Mutating a nanobody against the Uup C-terminal domain

A helical surface crowded with glutamates poses a chemical problem: a binder must cover the nonpolar side chains between them without stranding carboxylates away from water or polar partners. The target here, a gammaproteobacterial ABC transporter Uup C-terminal domain-containing protein, presented such a surface to a nanobody. Every structure and every effect on binding was computed, not measured.

Target sequence: MHDLPQQYRSLLQEQDELDEAITALSEVLQEAGEDDEQWAERREELAWLQRQQASVLVQLSELERTLLASGLDGWEEG

Starting nanobody: EVQLVESGGGLVQPGGSLRLSCAASGRISGTGWMGWYRQAPGKGRELVAGILIRTGNTGYADSVKGRFTISRDNAKNTLYLQMNSLRPEDTAVYYCAFHSVAYVSFRLPYLDYWGQGTLVTVSS

Numbering is sequential along each chain and follows no antibody scheme. All mutations were in the nanobody, and each mutant was built on the best design so far.

Mutant 1. The mutation p.Trp33Ile replaced a CDR1 residue that lay against target Glu45, Trp48 and Leu49. The sequence containing it was predicted to bind much more loosely. No reliable pose emerged, perhaps because isoleucine could not cover as much surface as the broad indole ring.

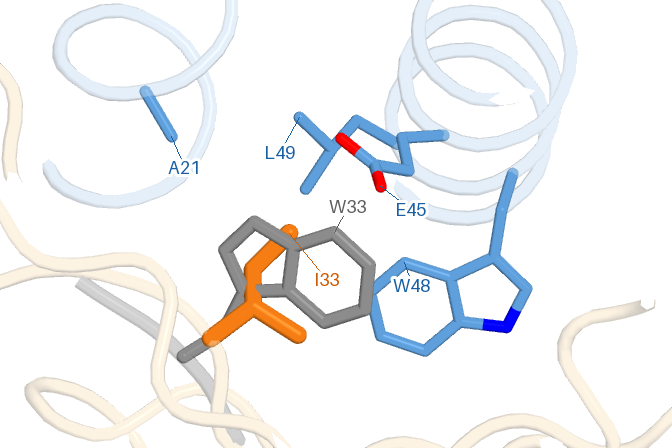
Overlay of p.Trp33Ile near target Glu45, Trp48 and Leu49, with the old side chain gray, the new one orange and target residues blue. Here and below, any dashes link polar atoms that lie close in one sampled model; the text counts only contacts that most of the models share.

Mutant 2. Consider p.Arg54His in CDR2, where arginine formed a salt bridge with target Glu20 and met Glu17 through packing and a backbone hydrogen bond. It greatly worsened predicted binding. With no dependable pose, it was unclear whether histidine's shape or its weaker tendency to carry charge was responsible.

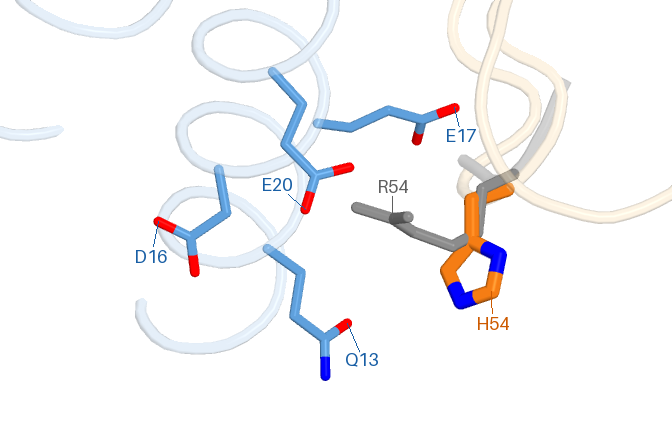
Position 54 in p.Arg54His, with target Glu17 and Glu20.

Mutant 3. Three mutations were assessed together: p.Ser29Asp, p.Gly32Ile and p.Arg54Val. In CDR1, Ser29 had no lasting contact and Gly32 only grazed target Glu17, while Arg54 engaged target Glu17 and Glu20. The binder was predicted to outperform the starting design, and all three were carried forward. Asp29 stayed clear of the target, but Ile32 packed against target Glu17 and Ala21. Val54 lay on target Ser10, Gln13 and Glu14, with a backbone hydrogen bond to Glu14. Added packing may have outweighed the lost salt bridge, though no single mutation could be credited from this result.

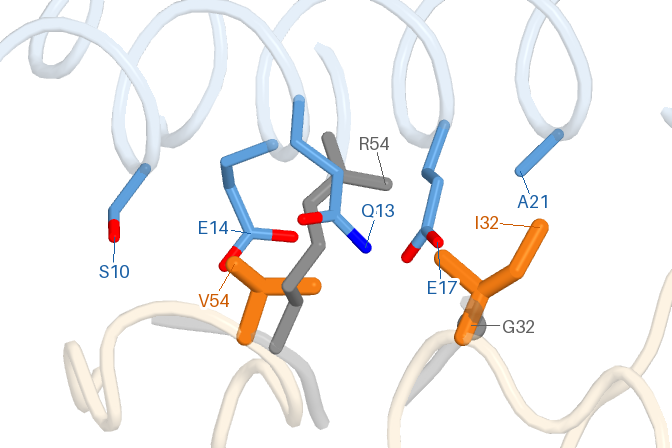
Overlay of p.Arg54Val and p.Gly32Ile, with target Ser10, Gln13, Glu14, Glu17 and Ala21.

Mutant 4. The mutations p.Ile32Gly, p.Trp33Phe and p.Val54Arg altered the residues covering target Glu17 and Ala21, the Trp48 patch, and Ser10, Gln13 and Glu14, respectively. Against the best design so far, predicted binding was far weaker. The complex could not be modelled reliably, and shrinking two neighboring CDR1 side chains may have removed too much packing.

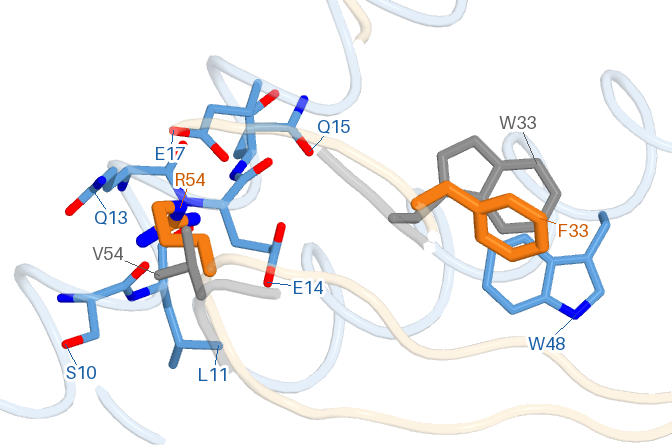
Overlay of p.Val54Arg and p.Trp33Phe, with target Gln13, Glu14, Glu17 and Trp48.

Mutant 5. This mutant combined p.Asn57Val, p.Gly59Ala and p.Asp112Ile. In CDR2, Asn57 brushed target Val56 and Gln59, and Gly59 brushed target Trp48 and Gln52. In CDR3, Asp112 paired with target Arg42. The sequence was expected to bind much more loosely, and its placement was uncertain. Isoleucine cannot form that salt bridge, but the CDR2 mutations could also have contributed.

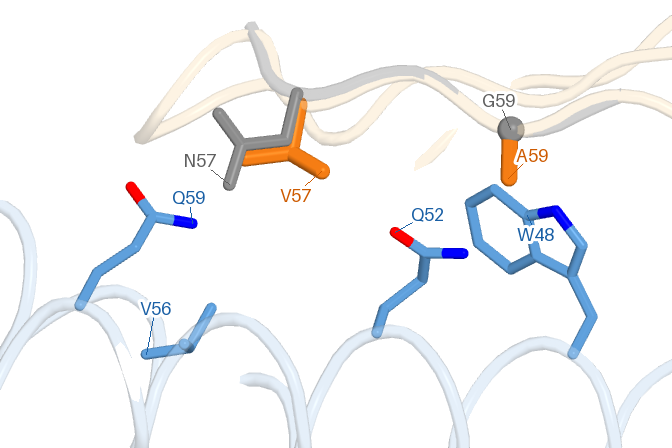
Overlay of p.Gly59Ala and p.Asn57Val, with target Trp48, Gln52, Val56 and Gln59.

Mutant 6. Consider p.Pro109Leu, at a CDR3 proline that made only glancing contact with target Ala24. It improved predicted binding and was carried forward. Leu109 was just as peripheral, but its neighbor Leu108 gained packing on target Thr23 and Ala24. Nanobody Thr55 also reached target Leu11, while nanobody Val101 lost target Ala24. Removing proline's backbone constraint may have let the loop settle differently.

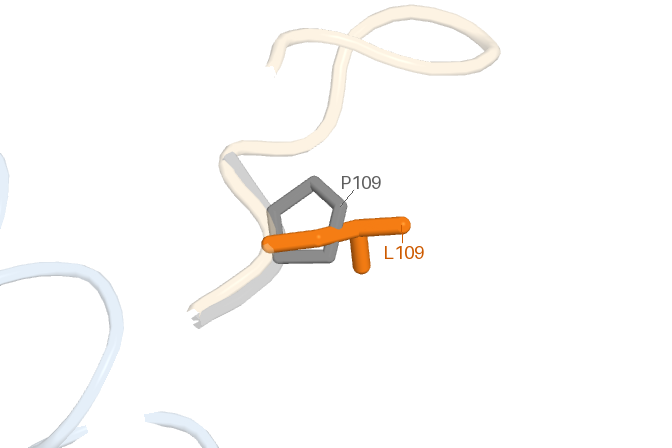
Position 109 in p.Pro109Leu, with no target residue near enough to draw.

Mutant 7. Assessed next were p.Ile32Gly, p.Trp33Phe and p.Leu109Glu. Ile32 rested on target Glu17, Trp33 covered the Trp48 patch, and Leu109 skimmed target Ala24. In the prediction, the binder fell far below the best design so far. It had no trustworthy pose. Reduced CDR1 packing and an extra negative charge near an acidic surface were both plausible causes.

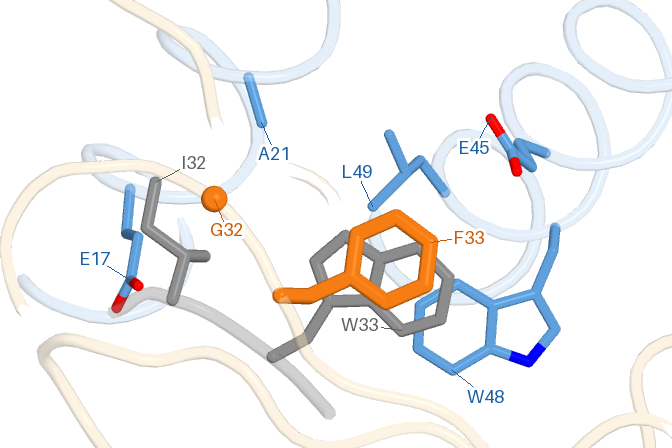
The mutations p.Trp33Phe and p.Ile32Gly, with target Glu17, Ala21, Trp48 and Leu49.

Mutant 8. The mutation p.Ile32Gly alone removed the side chain resting on target Glu17. Relative to the best design so far, computed binding was much weaker. Gly32 scarcely reached that glutamate, and nanobody Val54 lost its packing on target Ser10 and Gln13. Ile32 therefore mattered in its own right, probably by covering the helix and helping to seat CDR2.

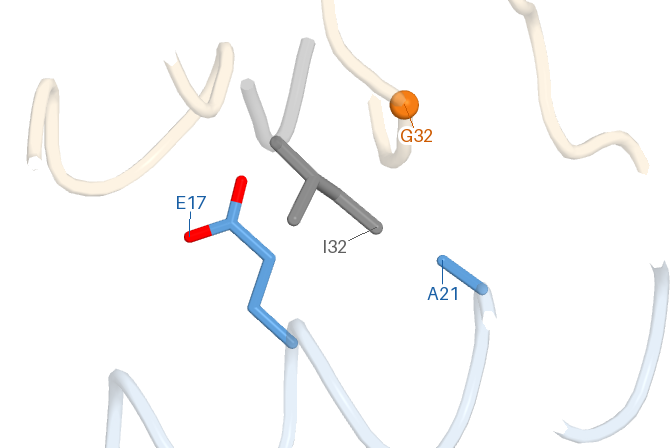
Position 32 in p.Ile32Gly, with target Glu17 and Ala21.

Mutant 9. This mutant carried p.Ile51Leu, p.Ile53Leu and p.Tyr110Leu. The two CDR2 isoleucines lightly touched target Trp48 and Glu14, respectively. Tyr110 in CDR3 packed on target Ala24, Leu25 and Arg42 and hydrogen-bonded to Glu45. The sequence was predicted to bind about as tightly as before and was not kept. All three leucines made only light contact, and the tyrosine's hydrogen bond was gone. Other contacts shifted, with nanobody Trp33 gaining target Ala21 but losing Glu45, and nanobody Val101 regaining target Ala24. Such rearrangements may have offset the losses.

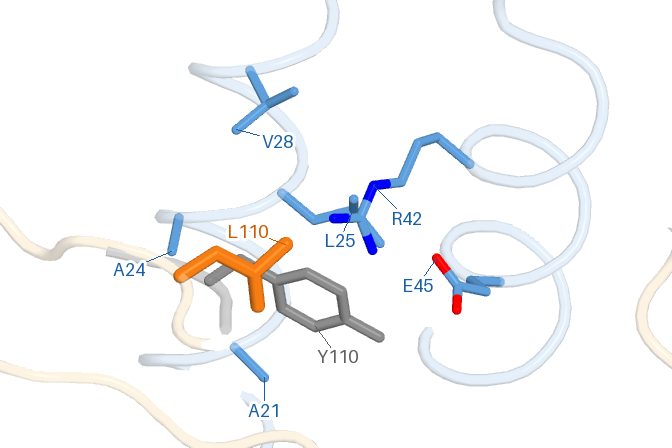
Position 110 in p.Tyr110Leu, with target Ala24, Leu25, Arg42 and Glu45.

Mutant 10. Consider p.Thr55Tyr in CDR2, where threonine packed on target Leu11 and Glu14 and shared a backbone hydrogen bond with Glu14. It left predicted binding essentially unchanged and was not adopted. Tyr55 made the same contacts, suggesting that the ring was accommodated but added nothing useful.

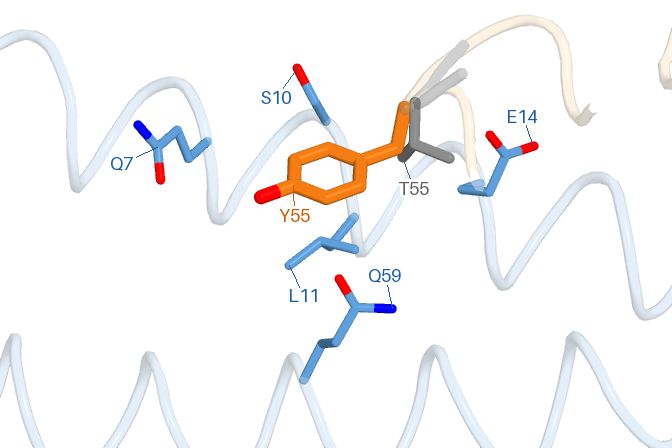
Position 55 in p.Thr55Tyr, with target Ser10, Leu11 and Glu14.

Mutant 11. The mutations p.Thr55Trp, p.Gly59Leu and p.Leu108Ser were assessed together. Thr55 met target Leu11 and Glu14, Gly59 grazed target Trp48 and Gln52, and Leu108 covered target Glu20, Thr23 and Ala24. The binder was predicted to underperform the best design so far by a wide margin. No convincing pose was found. Crowding in CDR2, lost CDR3 packing or both could have been responsible.

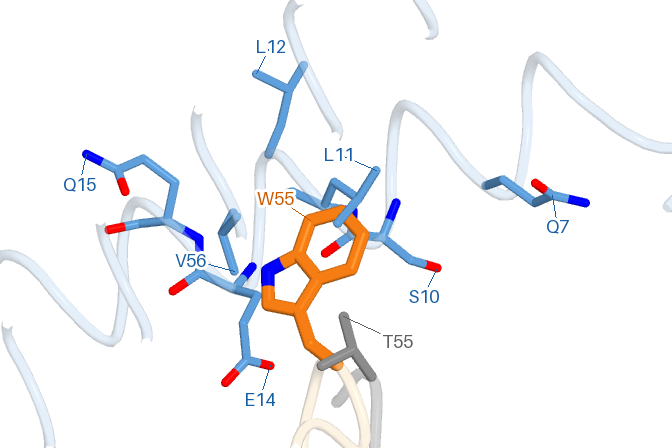
Overlay of p.Thr55Trp, with target Ser10, Leu11, Glu14 and Gln15.

Mutant 12. The mutation p.Ile51Pro changed a residue at the start of CDR2 that hardly touched target Trp48. Compared with the best design so far, expected binding was far weaker, and the pose was unresolved. So marginal a contact did not explain the loss. Proline, which lacks an amide hydrogen and restricts the backbone, may have distorted the base of the loop.

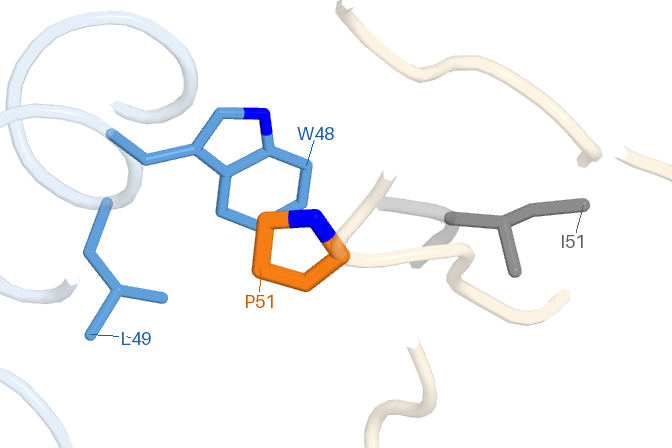
Overlay of p.Ile51Pro, with target Trp48 and Leu49.

Mutant 13. The mutation p.Trp33Ile was made in the current background, where Trp33 still covered target Glu45, Trp48 and Leu49. This sequence was predicted to bind much more loosely. Ile33 kept contact with target Trp48 and Leu49 but not Glu45, suggesting that it was too small to span the patch.

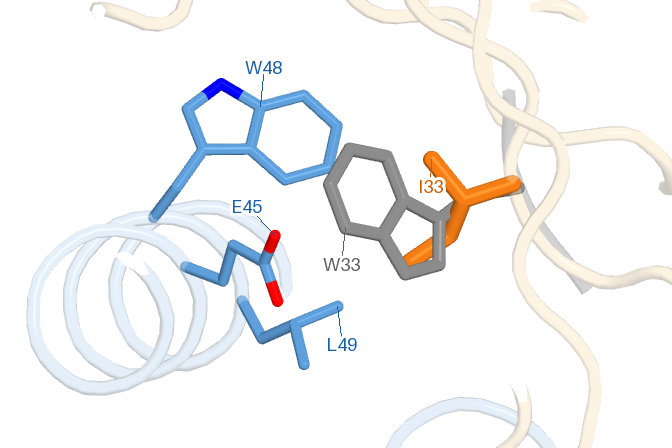
Position 33 in p.Trp33Ile, with target Glu45, Trp48 and Leu49.

Mutant 14. Consider p.Trp33Phe alone, which put a single aromatic ring in place of the indole lying on those same three target residues. It sharply worsened predicted binding and left no reliable pose. Aromatic character was apparently not enough, and tryptophan's size or its ring NH may have been needed.

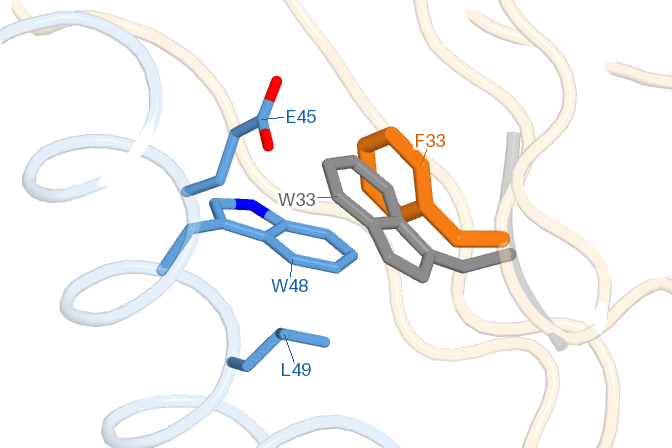
Overlay of p.Trp33Phe, with target Glu45, Trp48 and Leu49.

Mutant 15. Here p.Ile32His, p.Gly50Asp and p.Ile53Val were assessed. Ile32 packed on target Glu17, while Gly50 and Ile53 in CDR2 skimmed target Trp48 and Glu14, respectively. The binder's predicted performance was far below that of the best design so far. It could not be placed with confidence. A carboxylate beside target Trp48 might have been costly, as might the loss of Ile32.

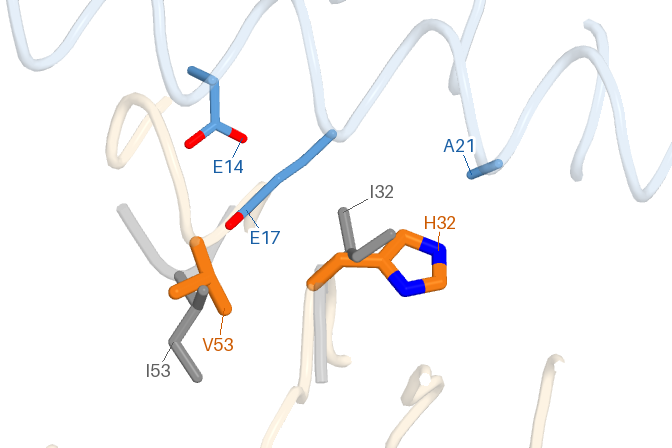
Overlay of p.Ile32His and p.Ile53Val, with target Glu14, Glu17 and Ala21.

Mutant 16. The mutations p.Leu52Trp, p.Val54Lys and p.Gly59Tyr all fell in CDR2. Leu52 bridged target Glu14, Leu18, Trp48 and Gln52, Val54 covered target Ser10, Gln13 and Glu14, and Gly59 brushed target Trp48 and Gln52. Against the best design so far, modelled binding was much weaker. The nanobody adopted a different pose. Trp52 lay among target residues including Tyr8, Leu68 and Trp75, Lys54 paired with target Asp16, and Tyr59 touched target Leu68. The larger side chains may not have fitted the original site.

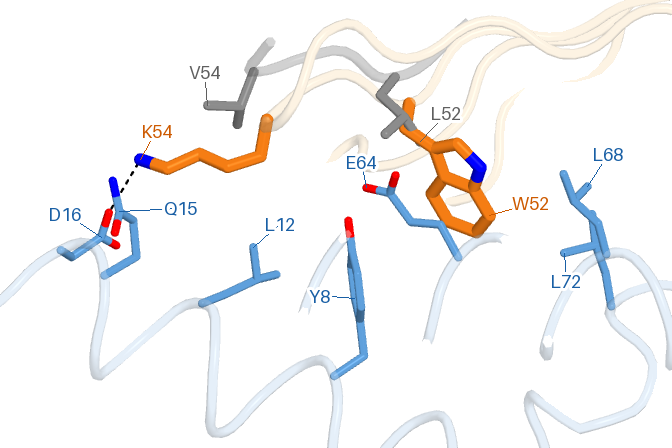
Overlay of p.Leu52Trp and p.Val54Lys, with target Tyr8, Leu12, Asp16 and Leu68.

Mutant 17. This mutant combined p.Ile32Gly, p.Leu108Val and p.Tyr110Glu. Ile32 rested on target Glu17, Leu108 covered target Glu20, Thr23 and Ala24, and Tyr110 packed around target Leu25 and hydrogen-bonded to Glu45. The sequence was predicted to bind far more loosely, with no dependable pose. Glu110 might have repelled target Glu45, but p.Ile32Gly had already caused a large drop by itself.

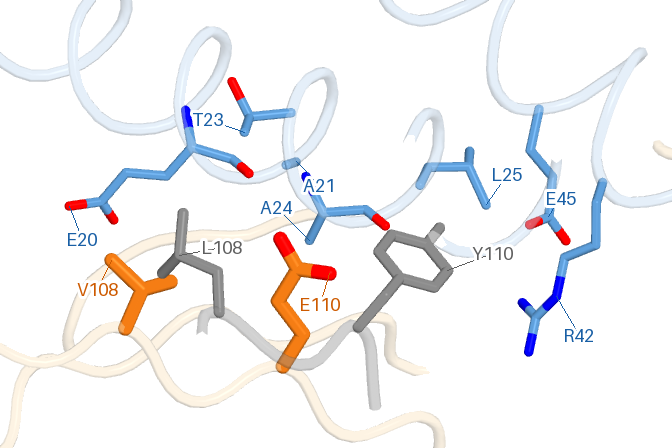
Overlay of p.Tyr110Glu and p.Leu108Val, with target Thr23, Ala24, Arg42 and Glu45.

The best design overall was mutant 6, carrying p.Ser29Asp, p.Gly32Ile, p.Arg54Val and p.Pro109Leu. It was predicted to bind far better than the starting nanobody, although its modelled interface was only moderately certain.

Final nanobody: EVQLVESGGGLVQPGGSLRLSCAASGRIDGTIWMGWYRQAPGKGRELVAGILIVTGNTGYADSVKGRFTISRDNAKNTLYLQMNSLRPEDTAVYYCAFHSVAYVSFRLLYLDYWGQGTLVTVSS

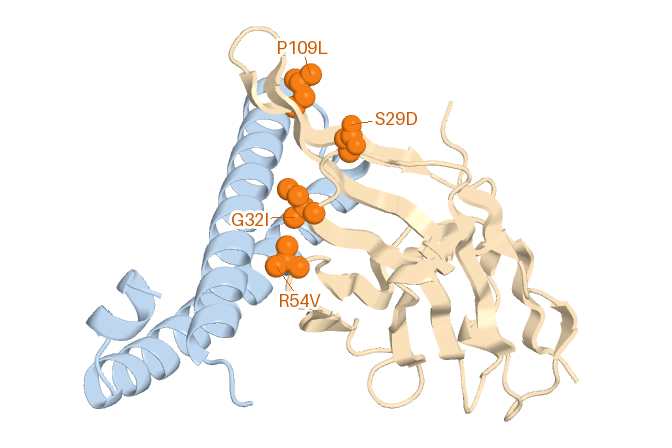
The final complex, with the target pale blue, the nanobody pale orange and side chains that differ from the start as orange spheres.

For this acidic target, the predictions favored well-fitted nonpolar packing. The clearest preferences were tryptophan at nanobody position 33, over target Glu45, Trp48 and Leu49, and isoleucine at position 32, against target Glu17. Leucine was preferred to proline at position 109, probably for its effect on the loop. The favored design also used Leu52, Val54 and Leu108 to cover the helices, with backbone hydrogen bonds from positions 54 and 55 to target Glu14. Nanobody Arg45, Arg107 and Asp112 formed salt bridges with target Glu41, Glu31 and Arg42, respectively, though none was tested alone. Tyrosine was tolerated at position 55, as was leucine at 110 within a combination.

The predictions argued against smaller side chains at position 33, glycine at 32 and proline at 51. Added bulk at positions 52 and 59 and new carboxylates at 50, 109 and 110 also appeared unfavorable, but that evidence came only from combined mutations.